# Shaping a minibinder against an NTF2 family protein

The binder covers a patch where helices and loops meet on a nuclear transport factor 2 (NTF2) family protein from Mucilaginibacter. The patch mixes exposed hydrophobic side chains with polar and charged ones.

Target sequence: MKNAQTIEESVAFYVKAWNEKEPEAIKAALNQCLTPDITYIDVMTPLVNGIEEFTNLILHSHSISPGRTFHLPKPLEAHNNTALYTWILRRPGKPDHYAMDFVEYNDEHKITRIVGFINPSALA

Starting binder, 88 residues: MDFSEALRLIKELGLKEMAIGFQYSVKQVAKKPTKKNIAALLKSLEALERLVKQYEKEHPDTVDKKKIRELLRAIRRGKREVRRALAQ

The binder's second helix lies against the target helix bearing Leu57, His60 and Ile64. Its third helix reaches the target's Met44 and Pro46 loop and the stretch from Pro120 to Ala124.

All structures and binding effects here are inferred by computation, and none has been measured. Each step makes one or more swaps in the binder and compares the result with the reference, the best design so far.

## Step 1: Q23L, S25V and Q54N

Together, Q23L, S25V and Q54N are predicted to be harmless. All three new side chains stay at the fringe: Leu23 by target His60 and Ile64, Val25 by the target's Pro46 loop, and Asn54 by target Ser121. Binder Met18 gains packing while binder Lys16 loses a hydrogen bond, changes that may offset each other. The starting design remains the reference.

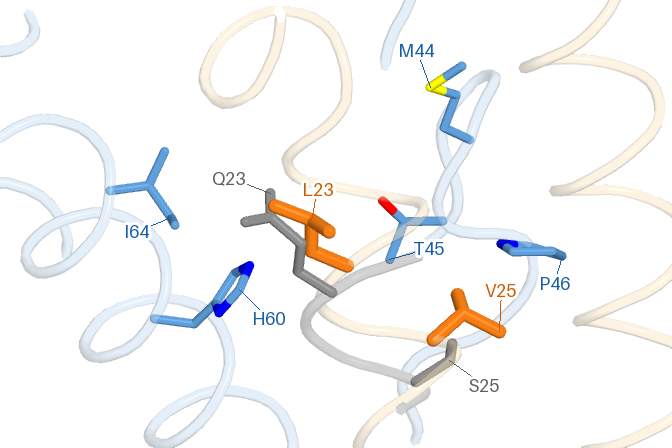
S25V and Q23L near target Met44, Pro46, His60 and Ile64, with old side chains gray, new ones orange and target residues blue. The close-ups each come from a single predicted structure, whose polar contacts are dashed; the text follows the consensus of the predictions, so the two can differ.

## Step 2: Y24F

With Y24F, in the second helix, the modelled interface improves. Binder Tyr24 packs against target Asn56, Leu57 and His60 and hydrogen-bonds to the backbone of target Glu53. Phenylalanine keeps the packing and gives up that bond. Burying a hydroxyl means stripping away its water, and the bond may not repay the cost here. This design becomes the reference.

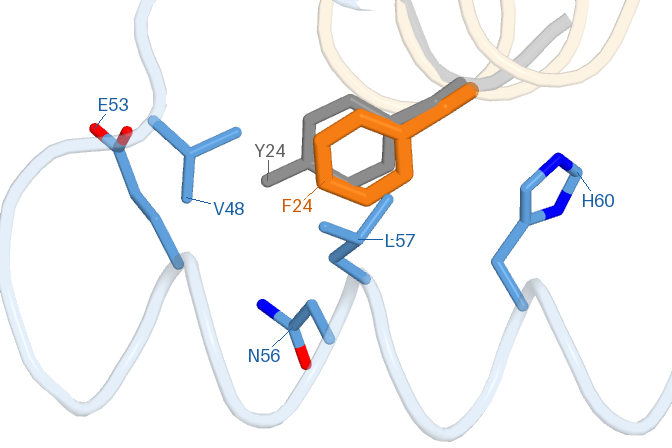
Y24F beside target Glu53, Asn56, Leu57 and His60.

## Step 3: F3V and P60S

F3V and P60S leave the modelled interface about as good as before. Both positions lie in binder loops and make no lasting contact with the target before or after the swaps, which probably explains the indifference. Neither is kept.

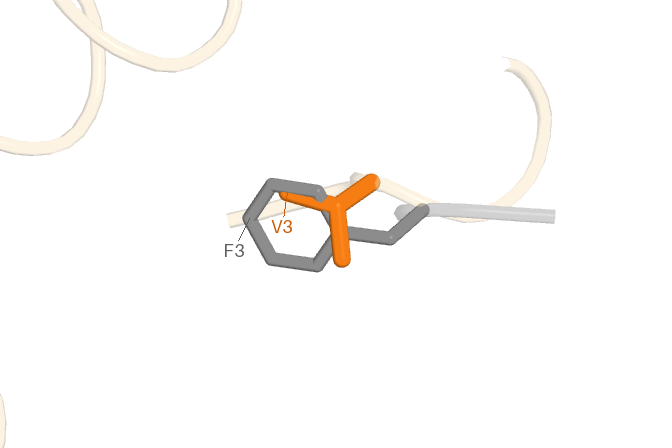
F3V, with no target residue near enough to draw.

## Step 4: K16A, I20F and F24Y

When K16A, I20F and F24Y are combined, the modelled interface deteriorates sharply. Ala16 cannot supply the lysine's hydrogen bond to the backbone of target Ile64. Binder Ile20 sits among target Met44, His60, Ser61 and Ile64, whereas the larger Phe20 trades Met44 for Leu57. The restored Tyr24 does not recover its bond to target Glu53, and binder Lys36 loses its salt bridge to that residue. The blame cannot be divided, and the reference stands.

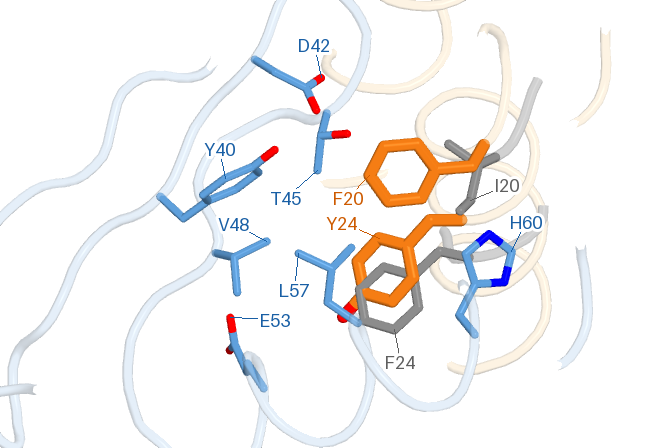
I20F and F24Y near target Thr45, Glu53, Leu57 and His60.

## Step 5: Q23M, A40F and A47D

The set Q23M, A40F and A47D is predicted to be harmful. Met23 settles against target Ile64, and Phe40 extends the alanine's contact with target Pro46 to Leu47 and Val48. Asp47, however, brings a charge beside nonpolar target Val43 and Pro46, with no evident partner. That mismatch may outweigh the added packing, and binder Lys16 also loses its hydrogen bond. The swaps are dropped.

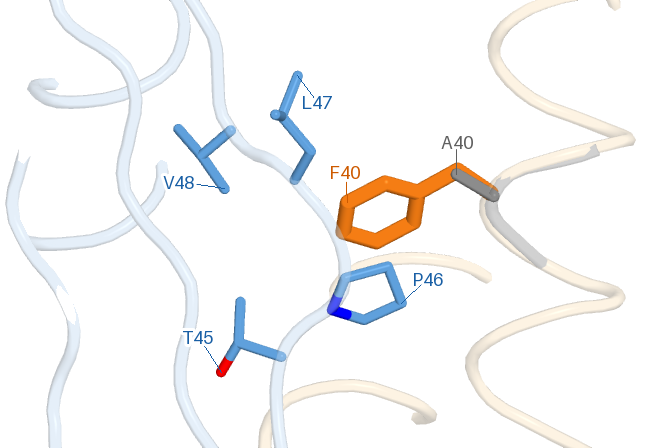
A40F against target Pro46, Leu47 and Val48.

## Step 6: G21Y and E58T

G21Y with E58T is predicted to make little difference. Where glycine hardly reaches the target, Tyr21 rests on target Thr45 and Pro46 and hydrogen-bonds to the Leu47 backbone. The shorter Thr58 forfeits the glutamate's hydrogen bond to target Ser121, and binder Ile20 loses contact with target Met44. Gains and losses seem to cancel, so the reference is unchanged.

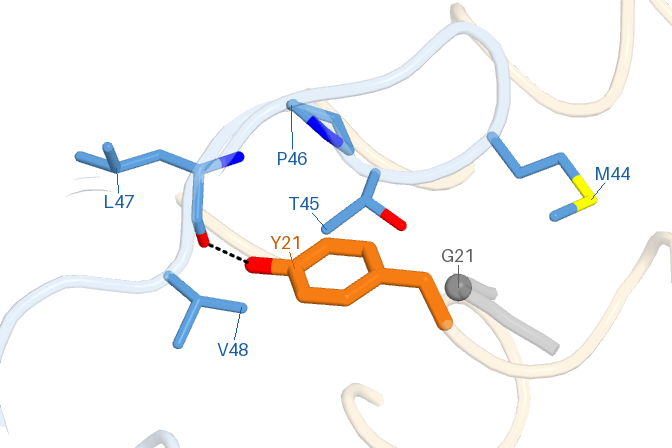
G21Y beside the target loop from Met44 to Val48.

## Step 7: K16F, I20F and F24Y

Under K16F, I20F and F24Y, the modelled interface deteriorates severely. Phe16 still touches target Ile64 but cannot hydrogen-bond to it. Phe20 keeps the isoleucine's partners and adds target Leu57, while Tyr24 regains its bond to target Glu53. These contacts do little to explain so large a drop. I20F and F24Y are shared with step 4, which casts suspicion on that pair. Nothing is carried forward.

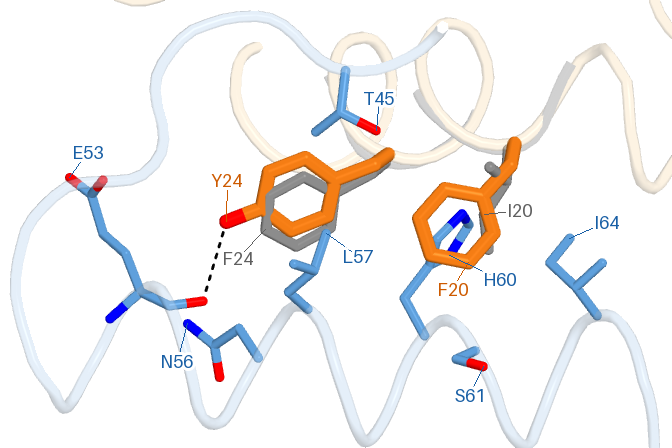
I20F and F24Y along target Glu53, Leu57, His60, Ser61 and Ile64.

## Step 8: K16Q, K36R and L51A

K16Q, K36R and L51A are jointly predicted to be helpful. Gln16 only grazes target Ile64. Arg36 exchanges the lysine's salt bridge with target Glu53 for packing on target Leu47 and a hydrogen bond to Asn49. Ala51 keeps the leucine's contact with target Pro120 but lets go of Met44.

Meanwhile, binder Phe22 reaches target Met44, binder Gln23 bonds to target His60, and binder Met18 meets target Ser121. A smaller residue at 51 may let the helices settle differently, though no swap can take sole credit. All three enter the reference.

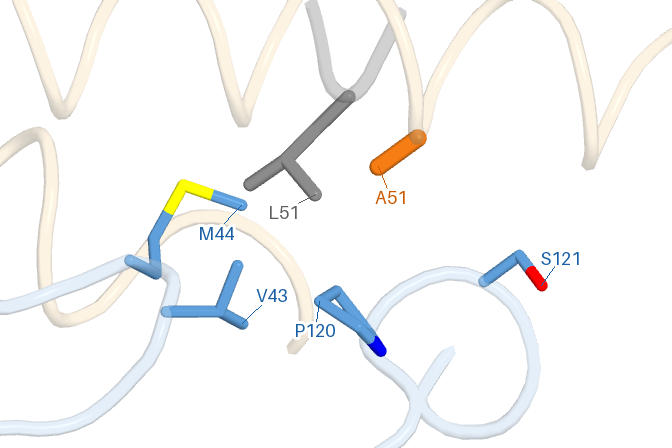
L51A near target Val43, Met44, Pro120 and Ser121.

## Step 9: L48Y and A51L

Pairing L48Y with A51L is predicted to be very harmful. Binder Leu48 packs against target Met44, but Tyr48 finds no stable partner on the target. Leu51 touches target Pro120, as alanine does. The contacts that binder Met18, Phe22 and Gln23 gained in step 8 disappear. Added bulk on neighboring turns of the third helix may disturb how the binder sits. The reference stays.

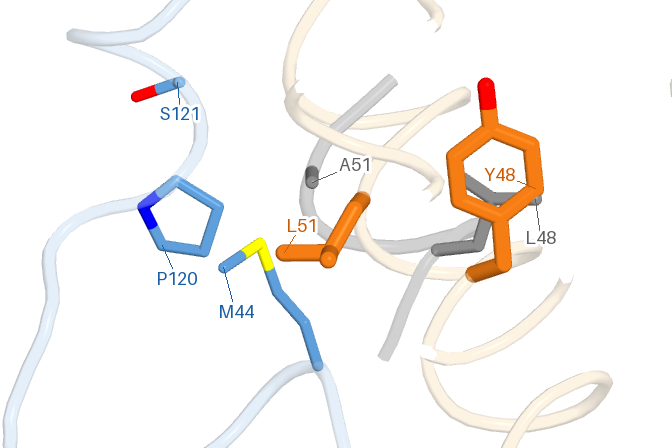
A51L and L48Y near target Met44, Pro120 and Ser121.

## Step 10: L48M and E56A

The swaps L48M and E56A improve the modelled interface. Met48 packs on target Met44 just as leucine does, and binder position 56 stays clear of the target either way. The backbone of binder Ile20 regains a hydrogen bond to target His60, while binder Gln28 loses one to target Glu53. The contacts give no clear explanation, although flexible methionine may fit more comfortably and alanine generally favors a helix. Both swaps join the reference.

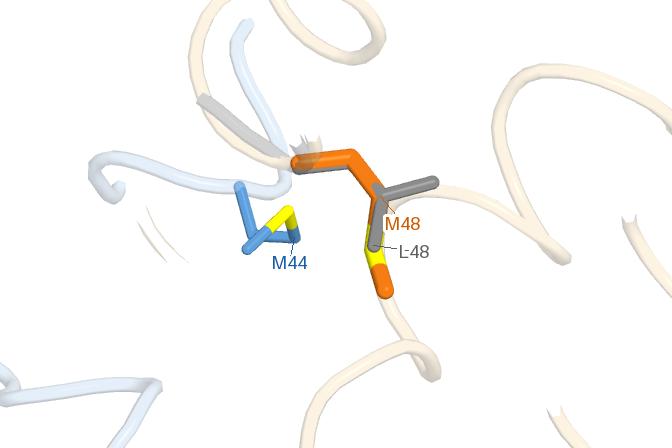
L48M next to target Met44.

## Step 11: I20Q, Q23M and A47Y

After I20Q, Q23M and A47Y, the modelled interface deteriorates. Gln20 puts a polar amide against hydrophobic target Met44 and Ile64 and loses the isoleucine's contact with Ser61. Met23 gives up the glutamine's hydrogen bond to target His60. Tyr47 adds target Pro120 to the alanine's partners, Val43 and Met44, but binder Phe22 loses its hold on Met44. The poorer chemical match at 20 and 23 is a plausible cause. The set is discarded.

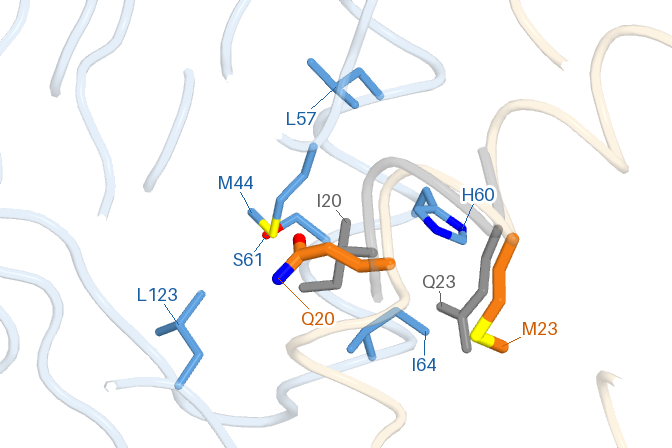
I20Q and Q23M near target Met44, His60, Ser61 and Ile64.

## Step 12: M18L and S44V

M18L plus S44V is predicted to be harmful. Leu18 stays on target Pro120 but exchanges Ser121 for Ala124. Val44 packs against target Met44 and Pro46, yet lacks the hydroxyl with which binder Ser44 bonds to the target's Met44 backbone. Binder Phe22 and Ala47 also lose contact with Met44. A small polar group may anchor this loop better than extra hydrophobic surface does. The reference holds.

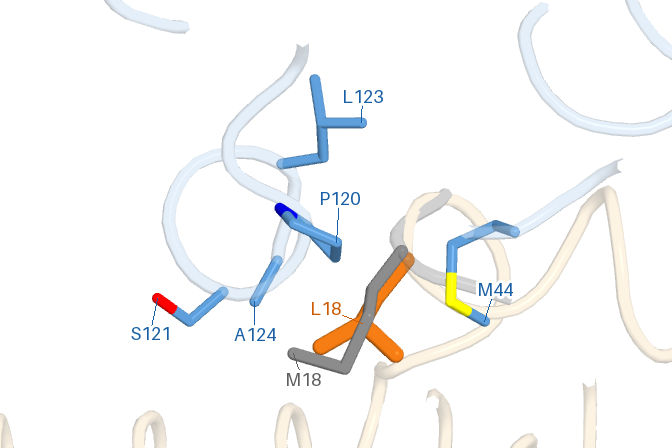
M18L among target Met44, Pro120, Ser121 and Ala124.

## Step 13: F22L and N37G

F22L and N37G are predicted to be harmless, with no real gain. Leu22 only skims target Met44, on which phenylalanine packs, and binder position 37 remains at the margin of target Leu47. Binder Gln16 and Phe24 pick up contacts with target Ile64 and His60, perhaps in compensation. The ring at 22 appears dispensable in this setting, but the reference retains it.

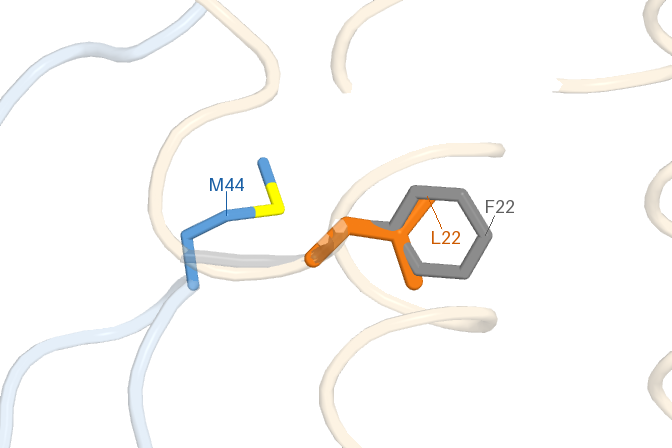
F22L beside target Met44.

## Step 14: E17R and E58D

With E17R and E58D, the modelled interface deteriorates markedly. Binder Glu17 forms salt bridges with target Arg91 and Lys94. Arg17 hydrogen-bonds to target Ser61 and Ser65, but it loses the bridges and places its positive charge near target Arg68. Asp58 preserves the bond to target Ser121, so the charge reversal is the likelier cause. Neither swap is adopted.

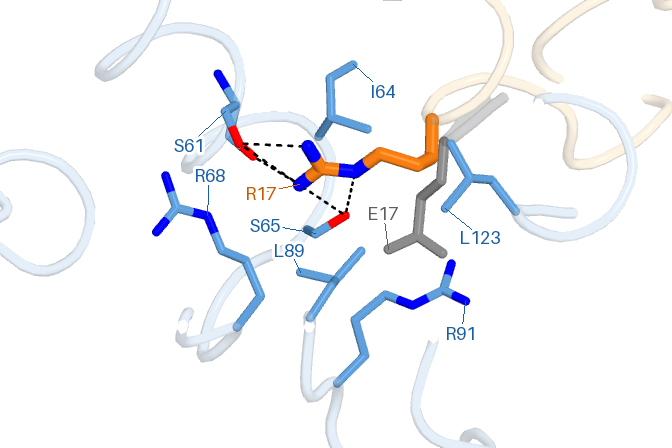
E17R among target Ser61, Ser65, Arg68 and Arg91.

## Step 15: I20F, K43R and Q54E

The combination of I20F, K43R and Q54E is predicted to be strongly harmful. Phe20 leaves target Ser61 and Ile64 for Leu57 and His60, and binder Gln23 loses its grip on His60 and Ile64. Arg43 trades packing on target Pro46 for hydrogen bonds to the backbone of the same loop. Glu54 touches target Ser121, as glutamine does. Phe20 again accompanies a large drop, this time without Tyr24, which suggests that the ring fits poorly. The reference is retained.

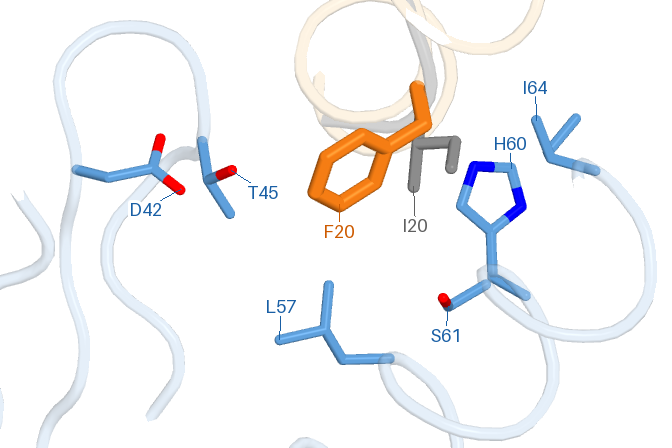
I20F near target Leu57, His60, Ser61 and Ile64.

## Step 16: M18I and I20Q

M18I together with I20Q is predicted to be very harmful. The variant cannot be placed on the target with confidence, so its contacts are unknown. In the reference, binder Met18 lies on target Pro120 and Ser121, and binder Ile20 on target Ser61 and Ile64. Introducing a stiffer, branched side chain at one site and a polar one at the other may loosen both footholds. The swaps are not kept.

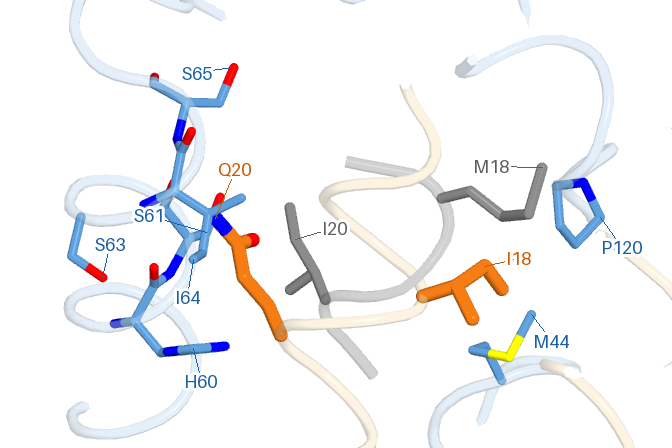
M18I and I20Q laid onto the reference's pose, near target Met44, His60, Ser61, Ile64 and Pro120.

## The resulting design

The best design overall is the reference from step 10, carrying K16Q, Y24F, K36R, L48M, L51A and E56A. Its interface is modelled with confidence and is predicted to be far better than the starting one.

Final binder: MDFSEALRLIKELGLQEMAIGFQFSVKQVAKKPTKRNIAALLKSLEAMERAVKQYAKEHPDTVDKKKIRELLRAIRRGKREVRRALAQ

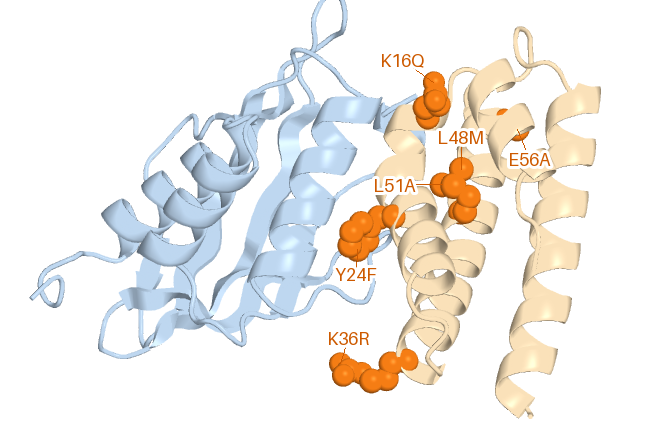
The whole final complex, with the target pale blue, the binder pale orange and side chains that differ from the start as orange spheres.

## What this target wants

On the binder's second helix, the predictions favor an acidic residue at 17, facing target Arg91 and Lys94, and methionine at 18, against target Pro120 and Ser121. They favor isoleucine at 20, beside target Ile64, and a hydrogen-bonding glutamine at 23, by target His60. Phenylalanine is preferred to tyrosine at 24, over target Asn56 and Leu57. That is the only preference tested by a lone swap, so the rest are less certain.

On the third helix, the favored pattern is a small hydroxyl-bearing residue at 44 for the target's Met44 backbone, alanine at 47 and 51, and a flexible hydrophobic residue at 48 against that methionine's side chain. Binder Arg36 rests on target Leu47, and binder Glu58 hydrogen-bonds to target Ser121.

The predictions argue against a positive charge at binder position 17, phenylalanine or glutamine at 20, aspartate or tyrosine at 47, and tyrosine at 48. They favor side chains whose size and chemistry suit the local surface, since added contacts alone often bring no predicted gain.